# Substitutions in a nanobody designed against a CoA ligase

The target was 3-[(3aS,4S,7aS)-7a-methyl-1,5-dioxo-octahydro-1H-inden-4-yl]propanoyl:CoA ligase from Synergistetes bacterium ADurb.BinA166.

Target sequence, possibly a single domain of the enzyme: MYPQEVEAILQTHPAIEQAIVVGIPHQVNGEVPKAYVKKKQGESLTPREVIDFCKKHLAHYKVPRSVEFIDAFPLSSTGKVLRRMLKKEAASNV

Starting nanobody, numbered sequentially along the chain: QVQLQESGGGLVQAGGSLRLSCAASGSVSSKSFMGWYRQAPGKQREFVAISGSTMENYAGSVKGRFTISRDNAKNTVYLQMNSLEPEDTAVYYCNVDGSGGRYWGQGTQVTVSA

Predicted complex (target, then binder):
Amino acid sequence: MYPQEVEAILQTHPAIEQAIVVGIPHQVNGEVPKAYVKKKQGESLTPREVIDFCKKHLAHYKVPRSVEFIDAFPLSSTGKVLRRMLKKEAASNV
Amino acid sequence: QVQLQESGGGLVQAGGSLRLSCAASGSVSSKSFMGWYRQAPGKQREFVAISGSTMENYAGSVKGRFTISRDNAKNTVYLQMNSLEPEDTAVYYCNVDGSGGRYWGQGTQVTVSA
């Protein structure tokens, strides 16, 4: 699964400040993408709009199956996003 | 707006235990991340532990000794600190990340004497 490619596409969206993509378990495909999206302040955006945007730019299997909006990402001591925590959280809620 | 209030800090001898509490006022989603960071004098604030809705993560230096837990009905996160070492001495800060942004408490001092 190529989360950096999906993140790069999402971050070209004018209403998205930051996106973090993690793989979550799927019965058929092994893993499917979930996107955590921080919107730019004052912007309106729905999960459907994010998915539709991805469909225009990505192969079907790379399109996030779900989108969750977040206003602040959990950070490590060095200020980097705790991707492992996001992945664990996403997998536990499948 | 979310306000965070830590309690439970204090002075303890090496090998001892403390339990920190952090109560959040206002609305905190069960999907928010609640956690603990610490800052020793002259050092940068560092990650200690974080709790999501069902999963936890710990800094390597505290894994096996510290346990984070969460009571969503009370909007409260706890940090059980066992086998404390002098190197654990710091101001411990409660943190909430997620919906509504990023919030910090004022901190509670933990001092571990040799």

All structures, and every judgment of whether a change strengthened, weakened or preserved binding, were computed rather than measured.

## Design 1: S30R and S99L

With S30R and S99L, the nanobody was predicted to bind the target more readily. Position 30, in CDR1, made no persistent contact as either serine or arginine. In CDR3, S99 had only grazed the target's D71, whereas leucine also brushed F69 and I70 on the adjoining strand. A little extra hydrophobic contact may have helped, but this design could not separate the two substitutions. Both were carried forward as the current lead.

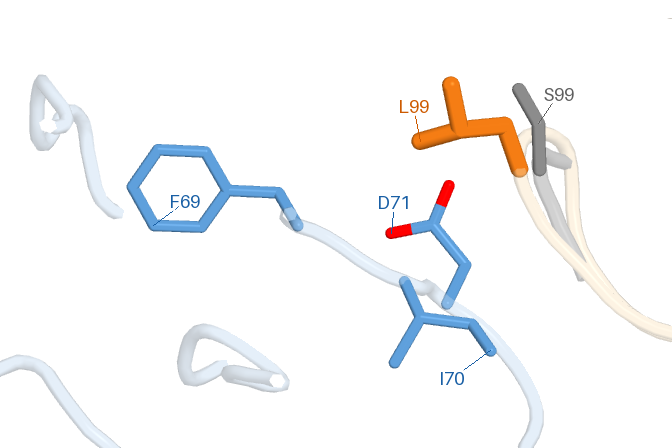
S99L beside the target's F69, I70 and D71, with the old side chain in gray, the new one in orange and target residues in blue. The close-ups each come from a single predicted structure, whose polar contacts are dashed; a bond that most other predictions lack is treated as absent in the text.

## Design 2: G52T

G52T pushed predicted binding sharply downward. The CDR2 glycine had lain just within reach of M85 and E89 on the target's helix, and with threonine there the complex could not be modelled reliably. A branched side chain may have been too bulky, or the loop may have needed a backbone conformation that suits glycine. G52 stayed.

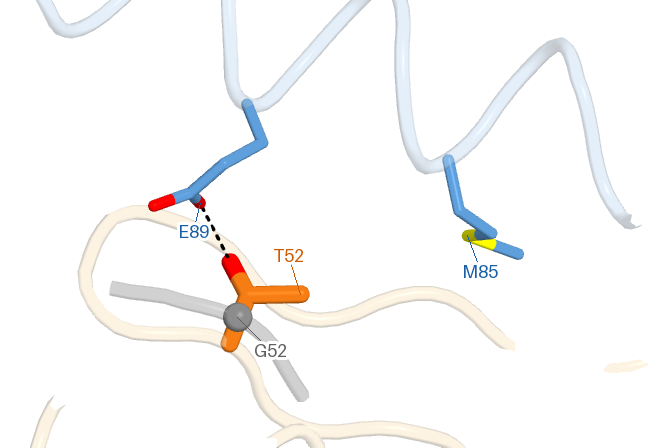
G52T near the target's M85 and E89.

## Design 3: E56Q

E56Q improved the computed affinity. The glutamate, also in CDR2, had made only glancing contact with the target's M85 and K88, while the glutamine formed a backbone hydrogen bond with K88. Elsewhere, the nanobody's F47 lost its packing against the target's S77. Since the new bond involved backbone, removing the charge may have helped indirectly, by letting the loop settle against the helix. This became the current lead.

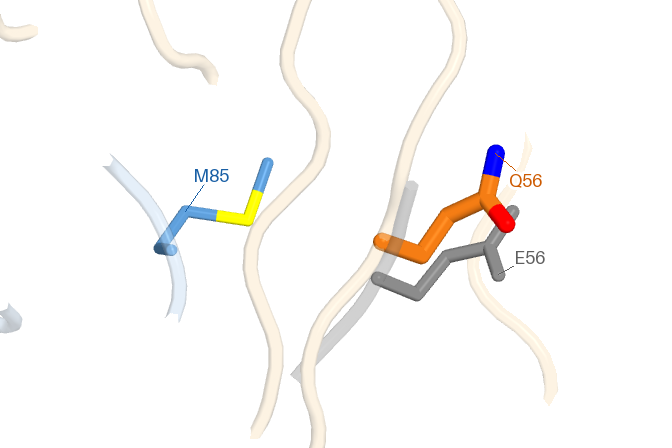
E56Q with the target's M85.

## Design 4: T54I

Introduced into the current lead, T54I produced a large loss in predicted binding. The CDR2 threonine had hydrogen-bonded to the target's S92, and isoleucine, lacking a hydroxyl, could only rest against it.

The rest of the interface shifted too. The nanobody's M55 traded contact with the target's S92 for M85. Its F47 regained packing against S77 but lost both its backbone hydrogen bond to that residue and its contact with L82. The polar contact at position 54 probably helped hold the nanobody in register, and threonine was kept.

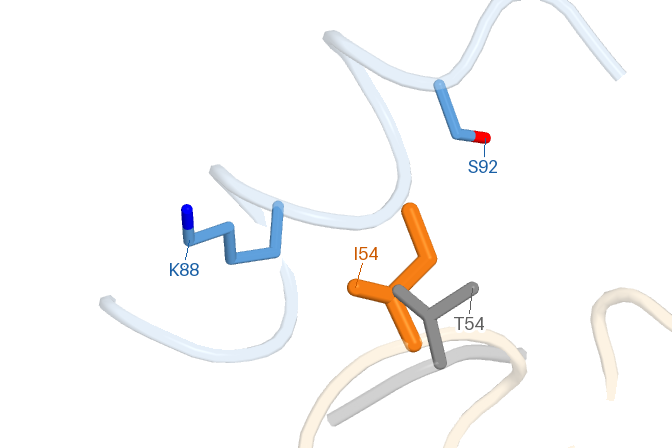
T54I with the target's K88 and S92, the earlier nanobody superimposed on the new pose.

## Design 5: S53V

Carrying S53V, the nanobody was expected to bind much less readily. This CDR2 serine had hydrogen-bonded to the target's E89 through both backbone and side chain. Valine kept only the backbone bond, and the nanobody's N57 lost its packing against the target's M85. The missing hydroxyl was not necessarily the cause, since a branched, nonpolar group beside a carboxylate could itself have been a poor fit. The substitution was dropped.

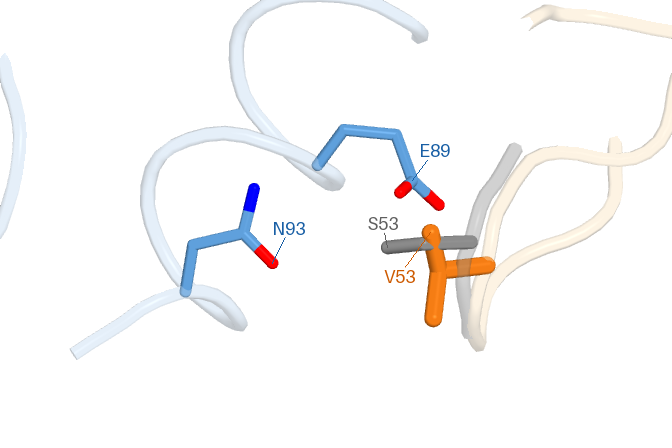
S53V near the target's E89 and N93.

## Design 6: K31R

K31R moved predicted binding upward. The CDR1 lysine had scarcely reached the target's E68, but arginine formed salt bridges with both E68 and E89. Its longer reach and broad guanidinium group plausibly suited the space between these acidic residues, one on a strand and the other on the helix. That apparently outweighed bringing a positive charge close to the target's K34. R31 joined the current lead.

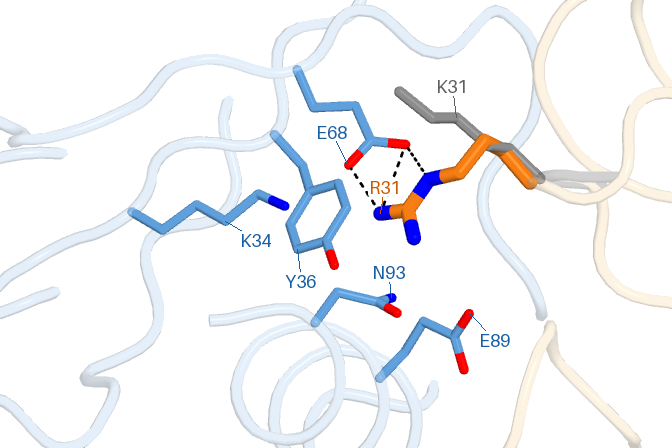
K31R among the target's K34, Y36, E68, E89 and N93.

## Design 7: R31M and G98E

The pairing of R31M and G98E left the computed affinity far worse, and no trustworthy pose emerged. Methionine removed the charge behind R31's salt bridges to the target's E68 and E89. Glutamate added bulk and negative charge in CDR3, where G98 had made backbone-to-backbone hydrogen bonds with the target's D71 and A72. Either change could have been damaging, and neither was kept.

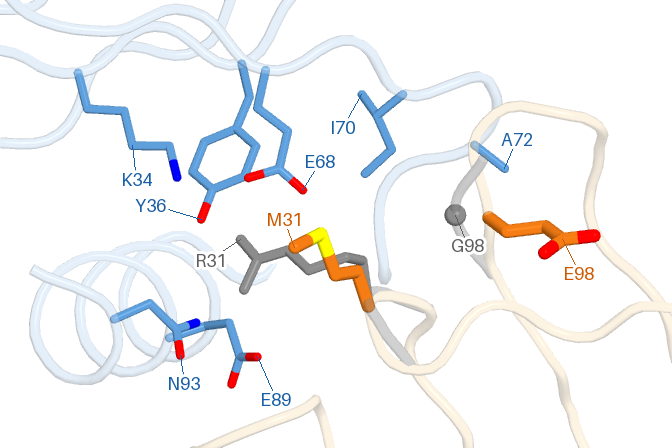
R31M and G98E laid onto the earlier pose, with target residues including K34, E68, I70, A72 and E89.

## Design 8: L99S

Returning position 99 to serine with L99S produced a loss in predicted binding. Serine still grazed the target's I70 and D71 but no longer reached F69. Because R30 remained in place, this showed that leucine contributed in its own right, at least in this background, perhaps through light contact with the aromatic residue. L99 was retained.

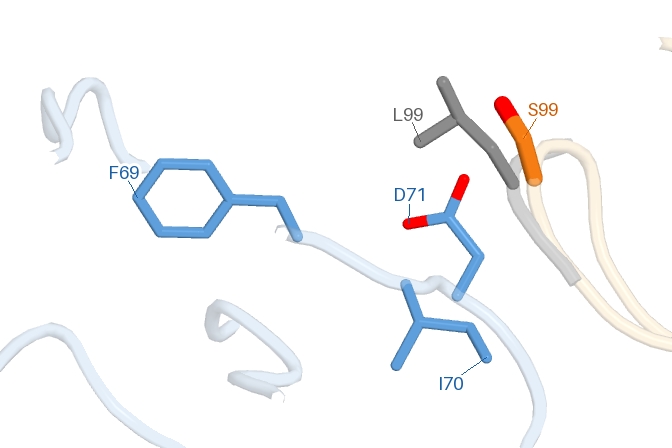
L99S beside the target's F69, I70 and D71.

## Design 9: G98M

With G98M alone, the nanobody was predicted to bind far less readily, and it could not be placed on the target with confidence. Glycine's backbone hydrogen bonds to the target's D71 and A72 required the two main chains to come close together. Even a flexible, uncharged side chain seemed to obstruct that approach, so the current lead kept G98.

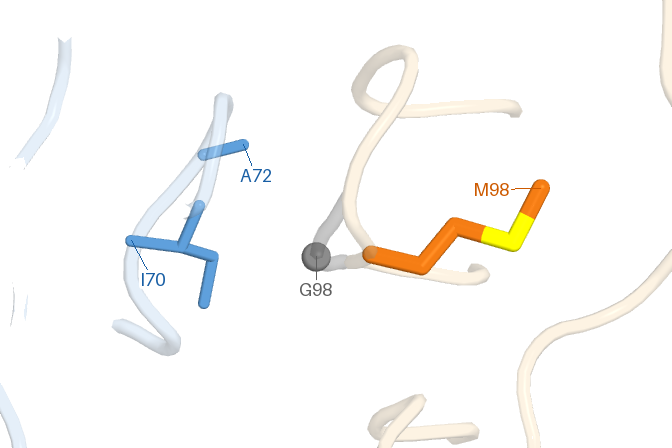
G98M near the target's I70 and A72.

## Design 10: G98I

G98I sent predicted binding steeply downward and was discarded. Again there was no reliable model of the complex. Every replacement tried at this position, whether charged, flexible or branched, had now given that result, although glutamate was never tested alone. The simplest reading was that pairing with the backbone of the target's D71 and A72 depended on glycine's small size or conformational freedom.

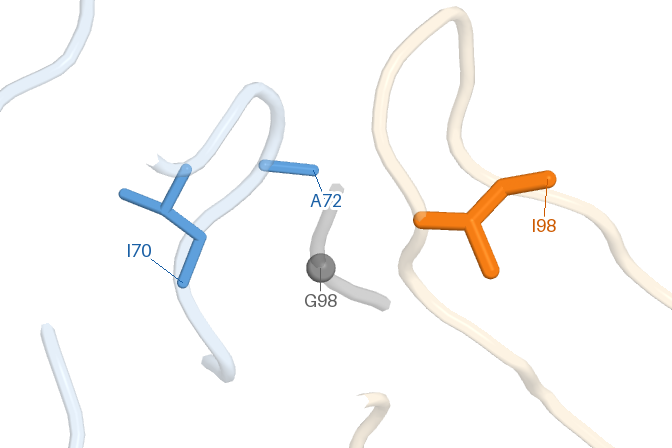
G98I laid onto the earlier pose, beside the target's I70 and A72.

## Design 11: L99N

L99N worsened the computed affinity greatly. Asparagine brushed the target's F69, I70 and D71 just as leucine had, so the contacts did not explain the drop. Taken with the serine result, it suggested that hydrophobic character mattered here more than simply reaching F69. Leucine stayed.

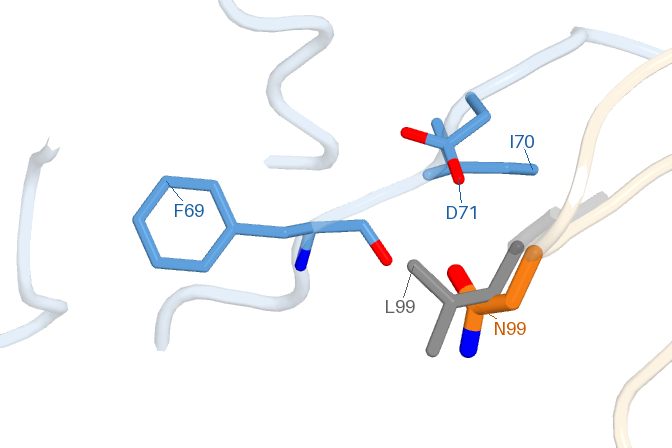
L99N beside the target's F69, I70 and D71.

## Design 12: F33R

Placed in the current lead, F33R caused a large loss in predicted binding and left the pose uncertain. The CDR1 phenylalanine had nestled against the target's P74, M85, L86 and E89, a mostly nonpolar patch where a loop meets the helix. Arginine might in principle have paired with E89, but it probably could not replace the ring's packing or bury its charge in those surroundings. F33 was kept.

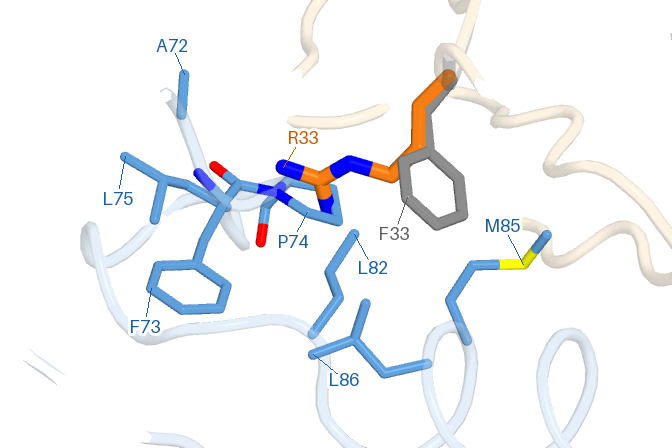
F33R laid onto the earlier pose, with target residues including P74, L82, M85 and L86.

## Design 13: N57D and D97S

Given N57D and D97S together, the nanobody was expected to bind more readily. In CDR2, N57 had only skimmed the target's M85 and K88, whereas aspartate formed salt bridges with R84 and K88. The nanobody's T54 and M55 also gained backbone hydrogen bonds to the target's E89, and M55 now lay against that residue.

In CDR3, D97 had contacted the target's A72, F73 and P74, and the smaller serine touched only A72. The new salt bridges offered an attractive explanation for the gain, but removing a charge from beside a nonpolar stretch could also have helped. Both substitutions entered the current lead, with the credit undivided.

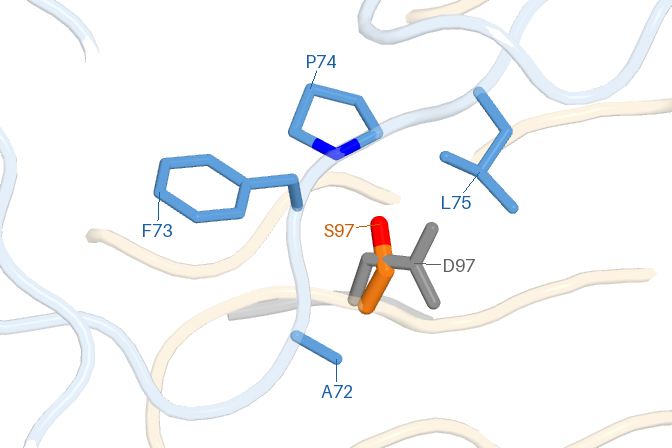
D97S beside the target's A72, F73, P74 and L75.

## Design 14: S53R

S53R left predicted binding essentially where it was. Arginine kept the backbone hydrogen bond to the target's E89 but lost serine's side-chain bond, and it formed no salt bridge. Elsewhere, the nanobody's R31 no longer sat close to the target's K34.

Valine had lost the same hydrogen bond and fared much worse, albeit in an earlier background. The hydroxyl therefore seemed dispensable, and valine's branching or nonpolar character looked the likelier problem. With no clear gain, the current lead kept S53.

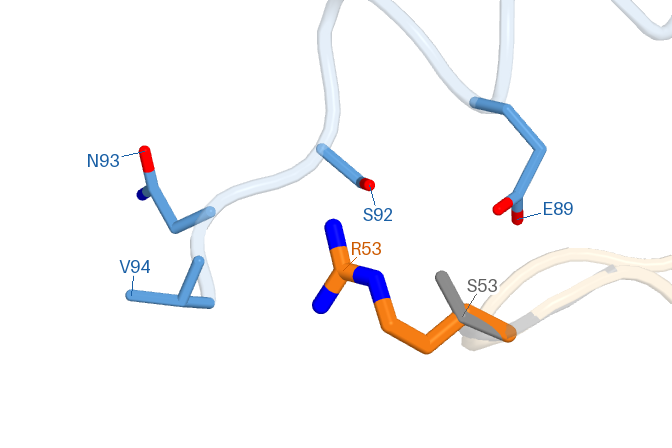
S53R near the target's E89, S92, N93 and V94.

## Design 15: D57A and G101K

D57A with G101K made the computed affinity much worse. Alanine touched the target's M85 but gave up the salt bridges to R84 and K88. Neighboring CDR2 contacts also disappeared: T54's backbone hydrogen bond to the target's E89, M55's packing against E89, and Q56's backbone bond to K88. In CDR3, G101 had grazed the target's D71 and A72, while lysine found no lasting partner.

The pattern was consistent with D57 anchoring CDR2 to the helix, although the lysine could have shared the blame. Neither substitution was carried forward.

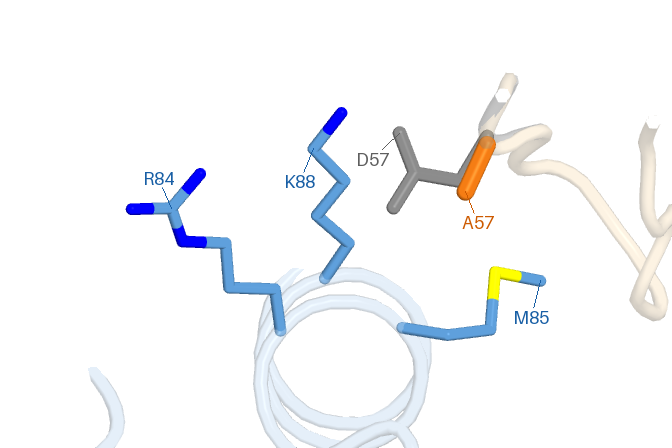
D57A with the target's R84, M85 and K88.

## Design 16: R102F

Introduced into the current lead, R102F produced no appreciable change in predicted binding. Phenylalanine preserved this CDR3 position's packing against the target's A72 and L75 but lost arginine's hydrogen bond to the backbone of F73. The nanobody's S97 also lost contact with A72. Either the ring compensated or those contacts had contributed little. R102 remained.

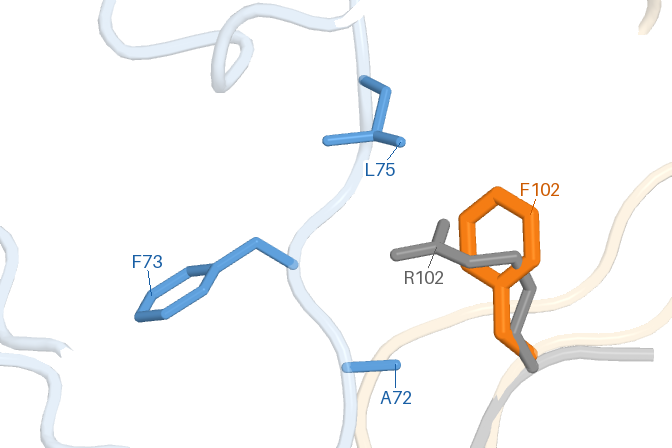
R102F beside the target's A72, F73 and L75.

## The final design

The best design overall was design 13, which carried S30R, K31R, E56Q, N57D, D97S and S99L. It was predicted to bind far better than the starting nanobody, and its interface was modelled with confidence.

Final sequence: QVQLQESGGGLVQAGGSLRLSCAASGSVSRRSFMGWYRQAPGKQREFVAISGSTMQDYAGSVKGRFTISRDNAKNTVYLQMNSLEPEDTAVYYCNVSGLGGRYWGQGTQVTVSA

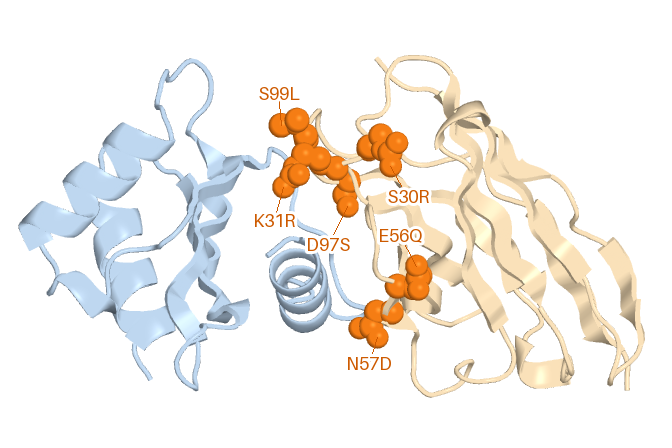
The whole final complex, with the target in pale blue, the nanobody in pale orange and side chains that differ from the start as orange spheres.

## What this target wants from a binder

The predictions favored a hydrophobic center, with the nanobody's aromatic F33 against the target's P74, M85 and L86. The nanobody's F47 and I50 extended that packing around the target's L82, and Y37 hydrogen-bonded to the backbone of L75, though none of these three was varied.

Along the target's helix, the models favored polar contacts from CDR2: a hydroxyl at position 54 for S92, backbone hydrogen bonds to K88 and E89, glutamine over glutamate at 56, and probably an acid at 57 facing R84 and K88. In CDR1, arginine was preferred to lysine at 31, and its salt bridge to the target's E68 persisted in the final model.

In CDR3, the predictions favored glycine at 98 for backbone pairing with the target's D71 and A72, and hydrophobic leucine at 99 beside F69 and I70. Position 102 accepted arginine or phenylalanine, much as CDR2 position 53 accepted serine or arginine. The separate value of R30 and S97 was never established.

The computed results argued against adding side chains at G52 or G98, putting a charge in place of F33, using branched nonpolar residues at 53 or 54, and placing small polar residues at 99.